# Nanobody replacements against a Bacteroidota acylphosphatase

The target is an acylphosphatase from Bacteroidota.

Target sequence: MIQSIQLVITGRVQGVFYRASMRDKAEALGASGFVQNREDGSVYAEIEGEAQVLGKLIDWCHAGPAGARVDGVKATHQPAKGYQGFAIRRS

Starting nanobody, numbered sequentially along the chain: EVQLQASGGGFVQPGGSLRLSCAASGYTSFFLLMGWFRQAPGKEREFVSAIRTGDSGKTYYADSVKGRFTISRDNSKNTVYLQMNSLRAEDTATYYCAPSGTVRRAIRIEDFEYWGQGTQVTVSS

Structure prediction before any mutation:
Amino acid sequence: MIQSIQLVITGRVQGVFYRASMRDKAEALGASGFVQNREDGSVYAEIEGEAQVLGKLIDWCHAGPAGARVDGVKATHQPAKGYQGFAIRRS
Amino acid sequence: EVQLQASGGGFVQPGGSLRLSCAASGYTSFFLLMGWFRQAPGKEREFVSAIRTGDSGKTYYADSVKGRFTISRDNSKNTVYLQMNSLRAEDTATYYCAPSGTVRRAIRIEDFEYWGQGTQVTVSS
């Protein structure tokens, strides 16, 4: 079953290649959606895929790339939107 | 809608064991954590244990229960268990399970939602 999840990632997560790294991880796992920076300093994403795929991606999100310090991850379920591929969006 | 069922409580002698179960259904808003909390009469609800729902399965324990309680998940069911060994009178409480869509460096009760009915654990002294 395809699930769709909103993520808010807080901490020192901008300017550390978080979005590019997340896209690479999502593509390797076969997850769809997008990631973007927000003006409040957080990273926002919407991810879609099977639960196992999304679980692996979220586990990665807790660590992020080497330069990141992740202070929190908030996940919220949403109805599937049918994303194709995984994109970086500009805010 | 998220539906929670906590079960497995009962009466037990000190030193005994019980296994609690928490079955959740509905959305995956608790995808990040499932937690156990307890509340004795006249006290505030306190953290007991939590487990991440992702691949890591990382576990968390309150200091008061480390070495005695073990949290686990059933891969084939949407169910979390709390194995309670070496029970003491001070473990007497109503035990609640609740999911959280937020993981922080420290467990915060404010991050947990959809509190269901608890299950009573009574340890006779």

All structures and outcomes here are computed predictions, and none has been tested by experiment.

## 1. What does S56H do in the nanobody's CDR2?

Prediction: The modelled interaction gets weaker. Neither the starting design nor this variant has a reliable placement on the target, so contacts cannot explain the result. The starting design remains the incumbent, the best so far.

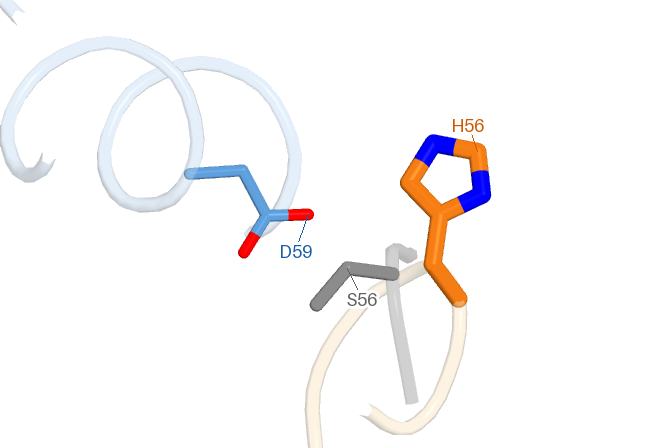
S56H near target D59, with the old side chain gray, the new one orange and target residues blue. Throughout, dashed lines are the polar contacts of just the one model drawn; some don't hold up in repeat predictions, and the text doesn't count them.

## 2. How does V103F/R105K fare in CDR3?

Prediction: The calculation disfavors the pair. It adds an aromatic ring and swaps one positive side chain for another, but the binding position stays uncertain. Neither replacement is kept.

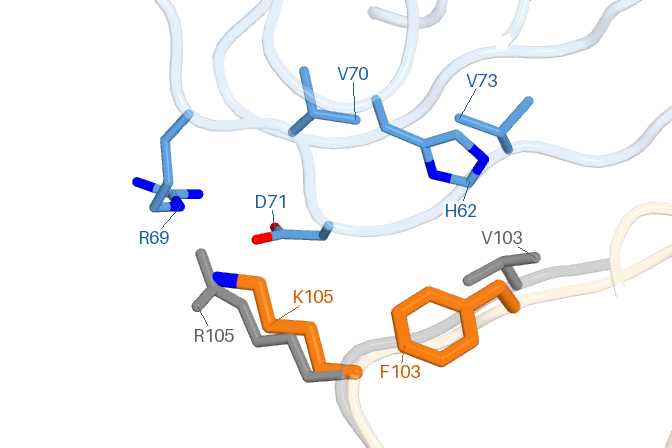
V103F/R105K with target H62, R69, V70, D71 and V73.

## 3. What about S56T/R105K, in CDR2 and CDR3?

Prediction: Modelled binding weakens. Both replacements are conservative, preserving a hydroxyl and a positive charge, and with no dependable pose their effects cannot be traced. The incumbent stands.

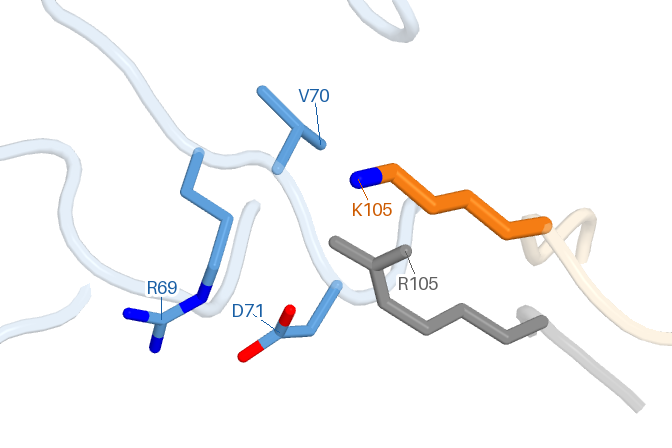
R105K beside target R69, V70 and D71.

## 4. What follows from T28I/R105N, in CDR1 and CDR3?

Prediction: This pair is disfavored by the calculation and dropped. CDR1 becomes more hydrophobic and CDR3 loses a charge, yet no trustworthy interface emerges to show why that matters.

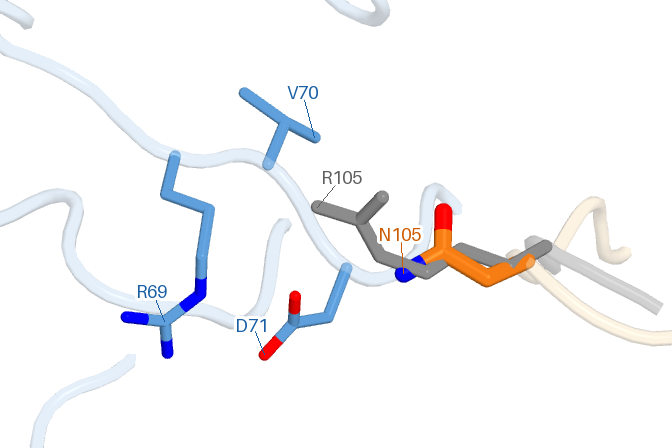
R105N beside target R69, V70 and D71.

## 5. What is the effect of L32S/D55S, in CDR1 and CDR2?

Prediction: The computed interaction is weaker. Serines take over from a hydrophobic and an acidic side chain, and the nanobody's placement is still unresolved. The starting design stays.

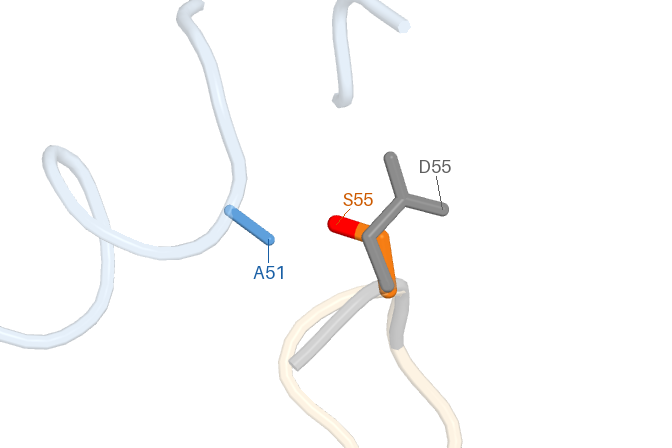
D55S and target A51, with the old binder laid onto the new pose.

## 6. How does F30V/D55E fare, in CDR1 and CDR2?

Prediction: The modelled interaction gets stronger, and this becomes the incumbent. A credible pose appears. Nanobody V30 rests against T76 and H77 on a target strand, where a compact side chain may fit more easily than a ring. Nanobody E55 lies against target K56 and makes a backbone hydrogen bond to the helix residue D59, despite their like charges. Either replacement, or both, could be responsible.

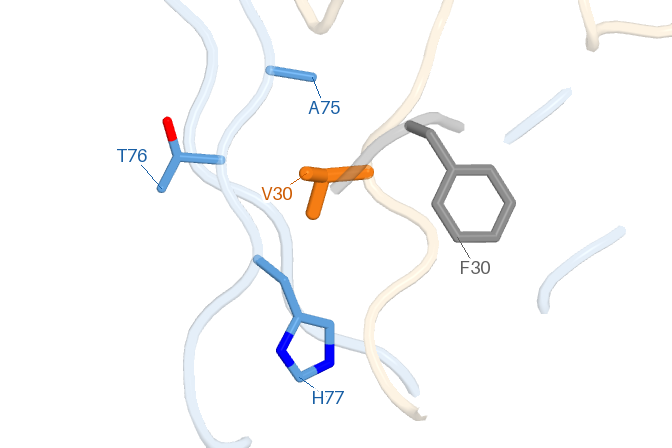
F30V with target A75, T76 and H77.

## 7. What does E55K/R105G do, in CDR2 and CDR3?

Prediction: Modelled binding is much weaker, and the incumbent stays. Nanobody R105 had formed a salt bridge and a backbone hydrogen bond with target D71, while lying against the similarly charged R69. Glycine cannot make that salt bridge, and the charge reversal at 55 could bring repulsion from target K56. The pose becomes uncertain, leaving the two effects inseparable.

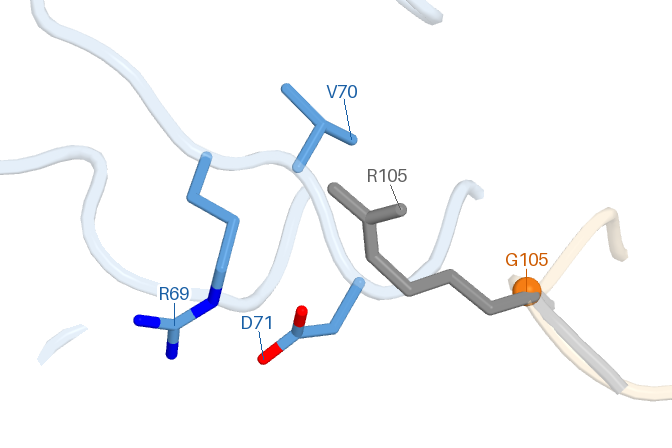
R105G with target R69, V70 and D71, the variant laid onto the earlier design's pose.

## 8. What happens with G101T in CDR3?

Prediction: The calculation strongly favors it, making this the new incumbent. Nanobody G101 already paired backbone to backbone with target A75. Threonine keeps that bond and adds a hydrogen bond to target K74. Being beta-branched and less flexible than glycine, it may also steady the extended shape needed to lie along a strand.

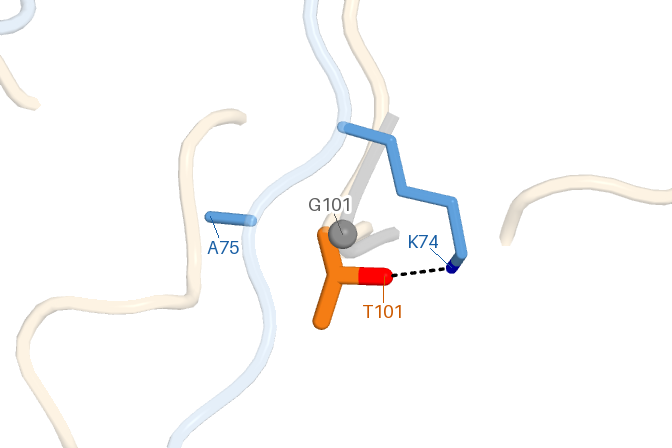
G101T beside target K74 and A75.

## 9. How does L32Y/T101Q fare, in CDR1 and CDR3?

Prediction: The modelled interaction weakens sharply, and the pair is discarded. Nanobody L32 had nestled against hydrophobic target residues I58, V73 and A75, while T101 bonded to target K74 and A75. The variant has no reliable pose. Tyrosine may crowd that patch, or the longer glutamine may unsettle the strand pairing.

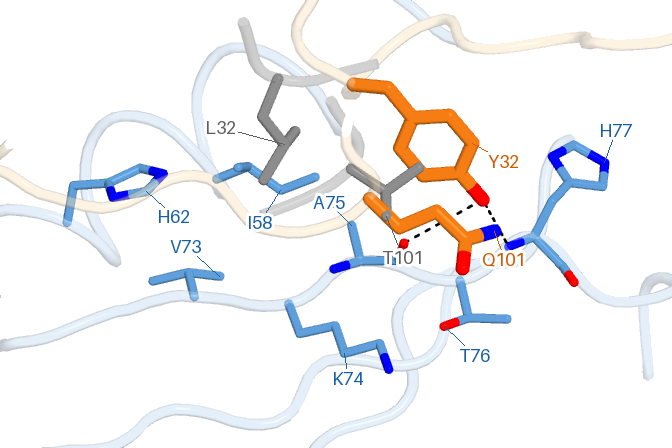
L32Y/T101Q with target I58, H62 and V73 through H77.

## 10. What comes of R52Y/S56D in CDR2?

Prediction: Computed binding strengthens, and both replacements join the incumbent. Nanobody R52 had leaned on target H62, whereas Y52 hydrogen-bonds to D59 on the same helix. Nanobody S56 only grazed target D59, and D56 has no consistent target contact. The new bond is a plausible source of the gain, though the pairing prevents firm credit.

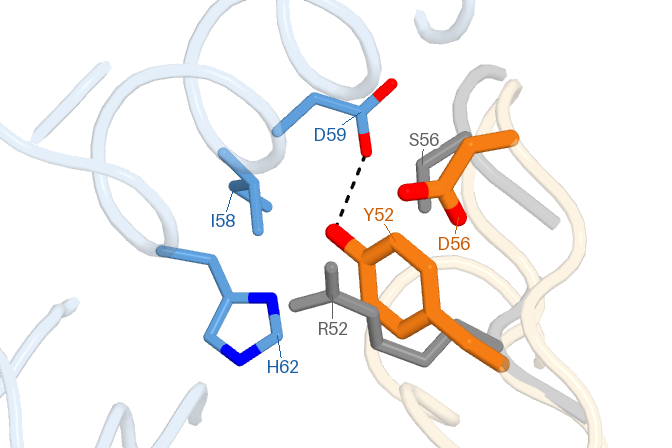
R52Y/S56D with target I58, D59 and H62.

## 11. What about Y52R/T101L, in CDR2 and CDR3?

Prediction: The pair is heavily disfavored by the calculation, so the incumbent holds. The nanobody gives up the hydroxyls of Y52 and T101, residues that bonded to target D59 and K74, and its placement becomes doubtful. Earlier designs held a pose with R52, which casts suspicion on leucine without isolating it.

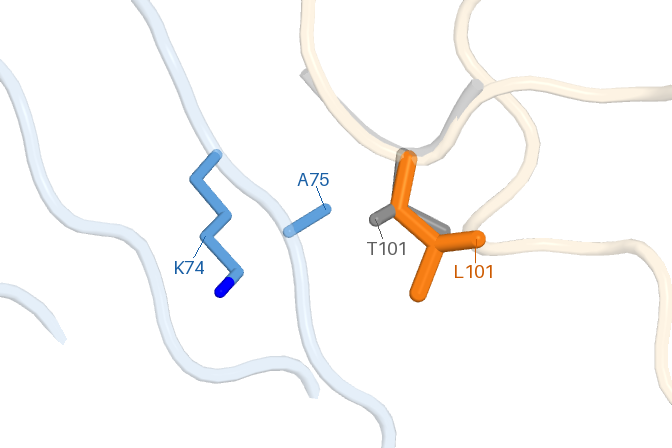
T101L beside target K74 and A75.

## 12. What does V103P do in CDR3?

Prediction: The modelled interaction gets far weaker, and valine stays. Nanobody V103 had sat against target H62 and V73 and shared a backbone hydrogen bond with V73. Proline has no backbone NH and restricts the chain's shape, so it probably disrupts this pairing. No convincing pose remains.

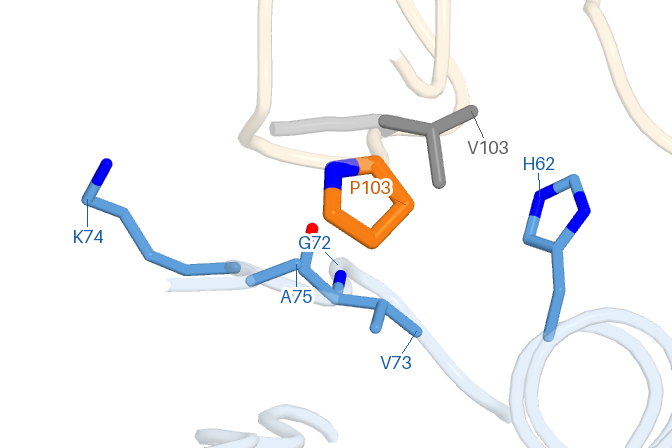
V103P with target H62 and G72 through A75, the variant laid onto the earlier design's pose.

## 13. What is the effect of S29G in CDR1?

Prediction: Predicted binding drops steeply, and serine is retained. Nanobody S29 had hydrogen-bonded to Q3 on a target strand, while glycine merely brushes target Q3 and I5. Losing that bond, perhaps along with some loop rigidity, is the likely cost.

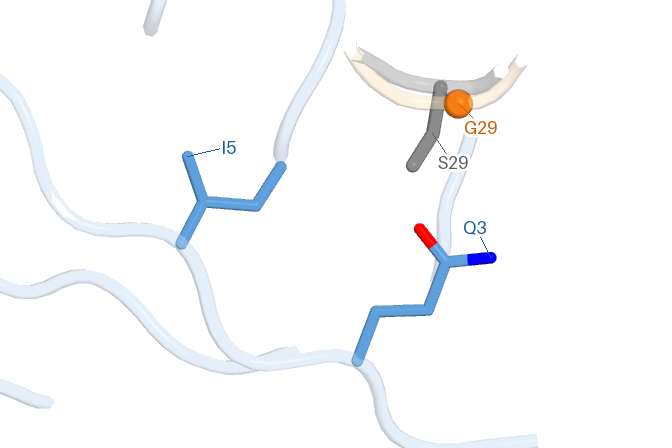
S29G near target Q3 and I5.

## 14. How does Y52N/T102I fare, in CDR2 and CDR3?

Prediction: The calculation strongly disfavors it, leaving the incumbent unchanged. Nanobody T102 had only skimmed target V73 and K74; now I102 and T101 both press against K74. However, nanobody N52 loses tyrosine's bond to target D59 and finds no lasting contact. Asparagine may be too short to reach, though isoleucine could carry a cost of its own.

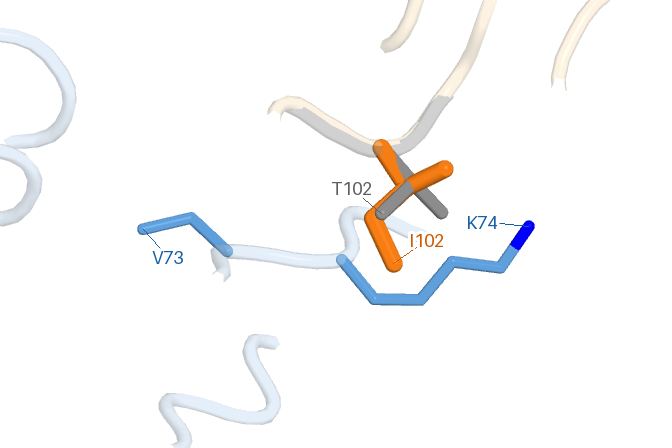
T102I beside target V73 and K74.

## 15. What happens with T101D in CDR3?

Prediction: The modelled interaction is much weaker, so threonine stays. Aspartate might seem a natural partner for target K74, yet the pose that held threonine's bonds to K74 and A75 is no longer dependable. Aspartate's low preference for strand conformations may matter more than its charge.

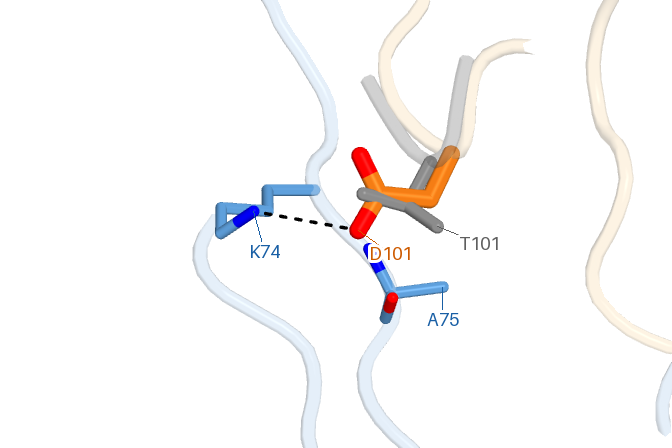
T101D beside target K74 and A75.

## 16. What follows from Y27Q/E113A, in CDR1 and CDR3?

Prediction: The modelled interaction is essentially unchanged, and the incumbent is kept. Nanobody Q27 lies against target H77 as tyrosine did, suggesting a ring is optional here. Nanobody A113 loses glutamate's glancing contact with target K74. The hydrogen bond from nanobody T101 to K74 also disappears, hinting that threonine's value goes beyond that bond.

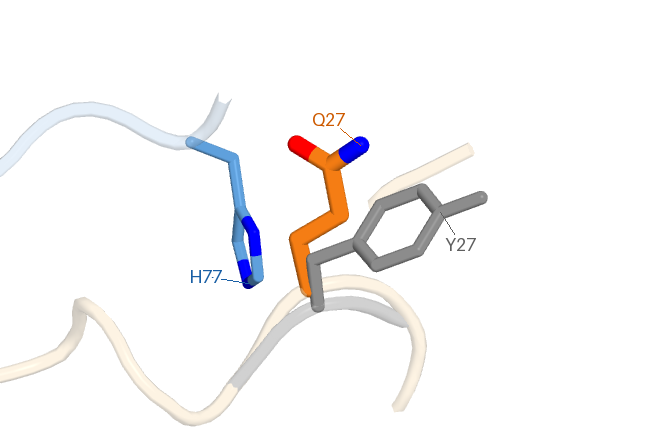
Y27Q beside target H77.

## 17. What does T101W do in CDR3?

Prediction: Computed binding weakens greatly, and the replacement is dropped. Where threonine bonded to target K74 and A75, tryptophan yields no reliable pose. With glycine tolerated and glutamine, leucine, aspartate and tryptophan all in disfavored variants, the position appears to want a small residue compatible with strand pairing.

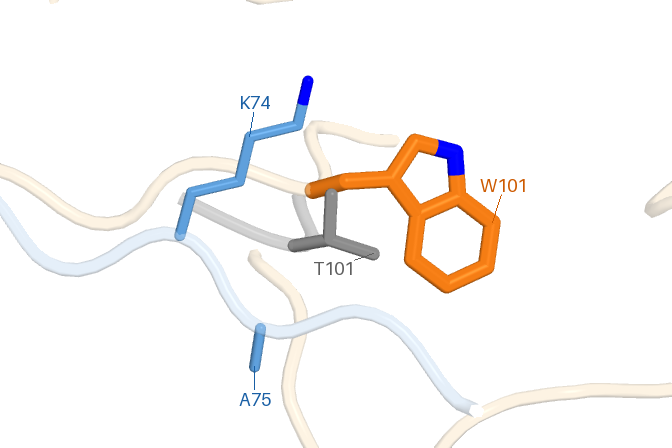
T101W beside target K74 and A75.

## 18. How does V30M/L32Y fare in CDR1?

Prediction: The calculation disfavors the pair by a wide margin, and the incumbent remains. Nanobody V30 had fitted against target I5, A75, T76 and H77, and L32 against V73 and A75. Both replacements are larger, and the placement becomes uncertain. Crowding is plausible, but neither is tested alone.

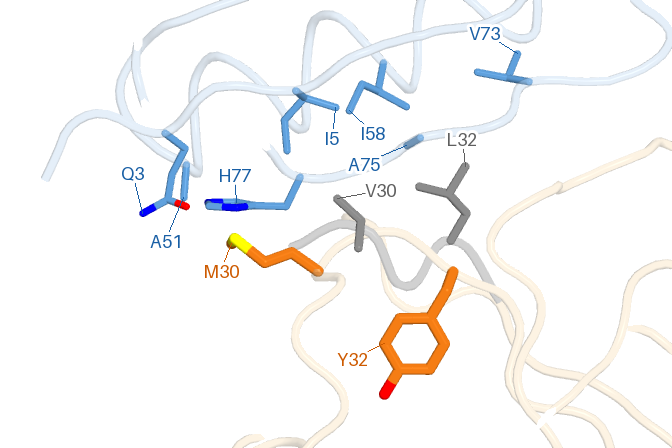
V30M/L32Y with target Q3, I5, A51, I58, V73, A75 and H77.

## What does this target want from a binder?

The best design overall comes from trial 10 and carries F30V/R52Y/D55E/S56D/G101T. Its modelled interaction is far stronger than the starting design's, and its interface is predicted with confidence.

Final sequence: EVQLQASGGGFVQPGGSLRLSCAASGYTSVFLLMGWFRQAPGKEREFVSAIYTGEDGKTYYADSVKGRFTISRDNSKNTVYLQMNSLRAEDTATYYCAPSTTVRRAIRIEDFEYWGQGTQVTVSS

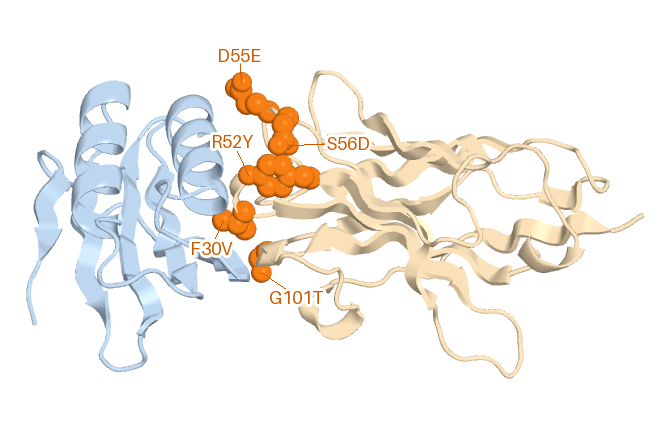
The final complex, with the target pale blue, the binder pale orange and side chains that differ from the start as orange spheres.

The predictions favor a CDR3 that runs along the target's D71 to A75 stretch. Nanobody T101, small and beta-branched, pairs with the backbone of target A75 and has the clearest individual support. Nanobody V103 pairs with target V73 and covers H62, while R105 supplies a positive charge for target D71.

In CDR1, the calculation favors modest hydrophobic side chains at 30 and 32 against the target surface around I5, V73 and A75, plus serine at 29 to hydrogen-bond with target Q3. In CDR2, it favors Y52 and the backbone of E55 bonding to target D59, although both arrived in paired replacements. Nanobody positions 27 and 113 look more permissive.

The predictions argue against proline at 103, glycine at 29, and aspartate or bulky residues at 101. On evidence from pairs alone, they also discourage enlarging 30 and 32, shortening 52, and combining lysine at 55 with loss of the arginine at 105.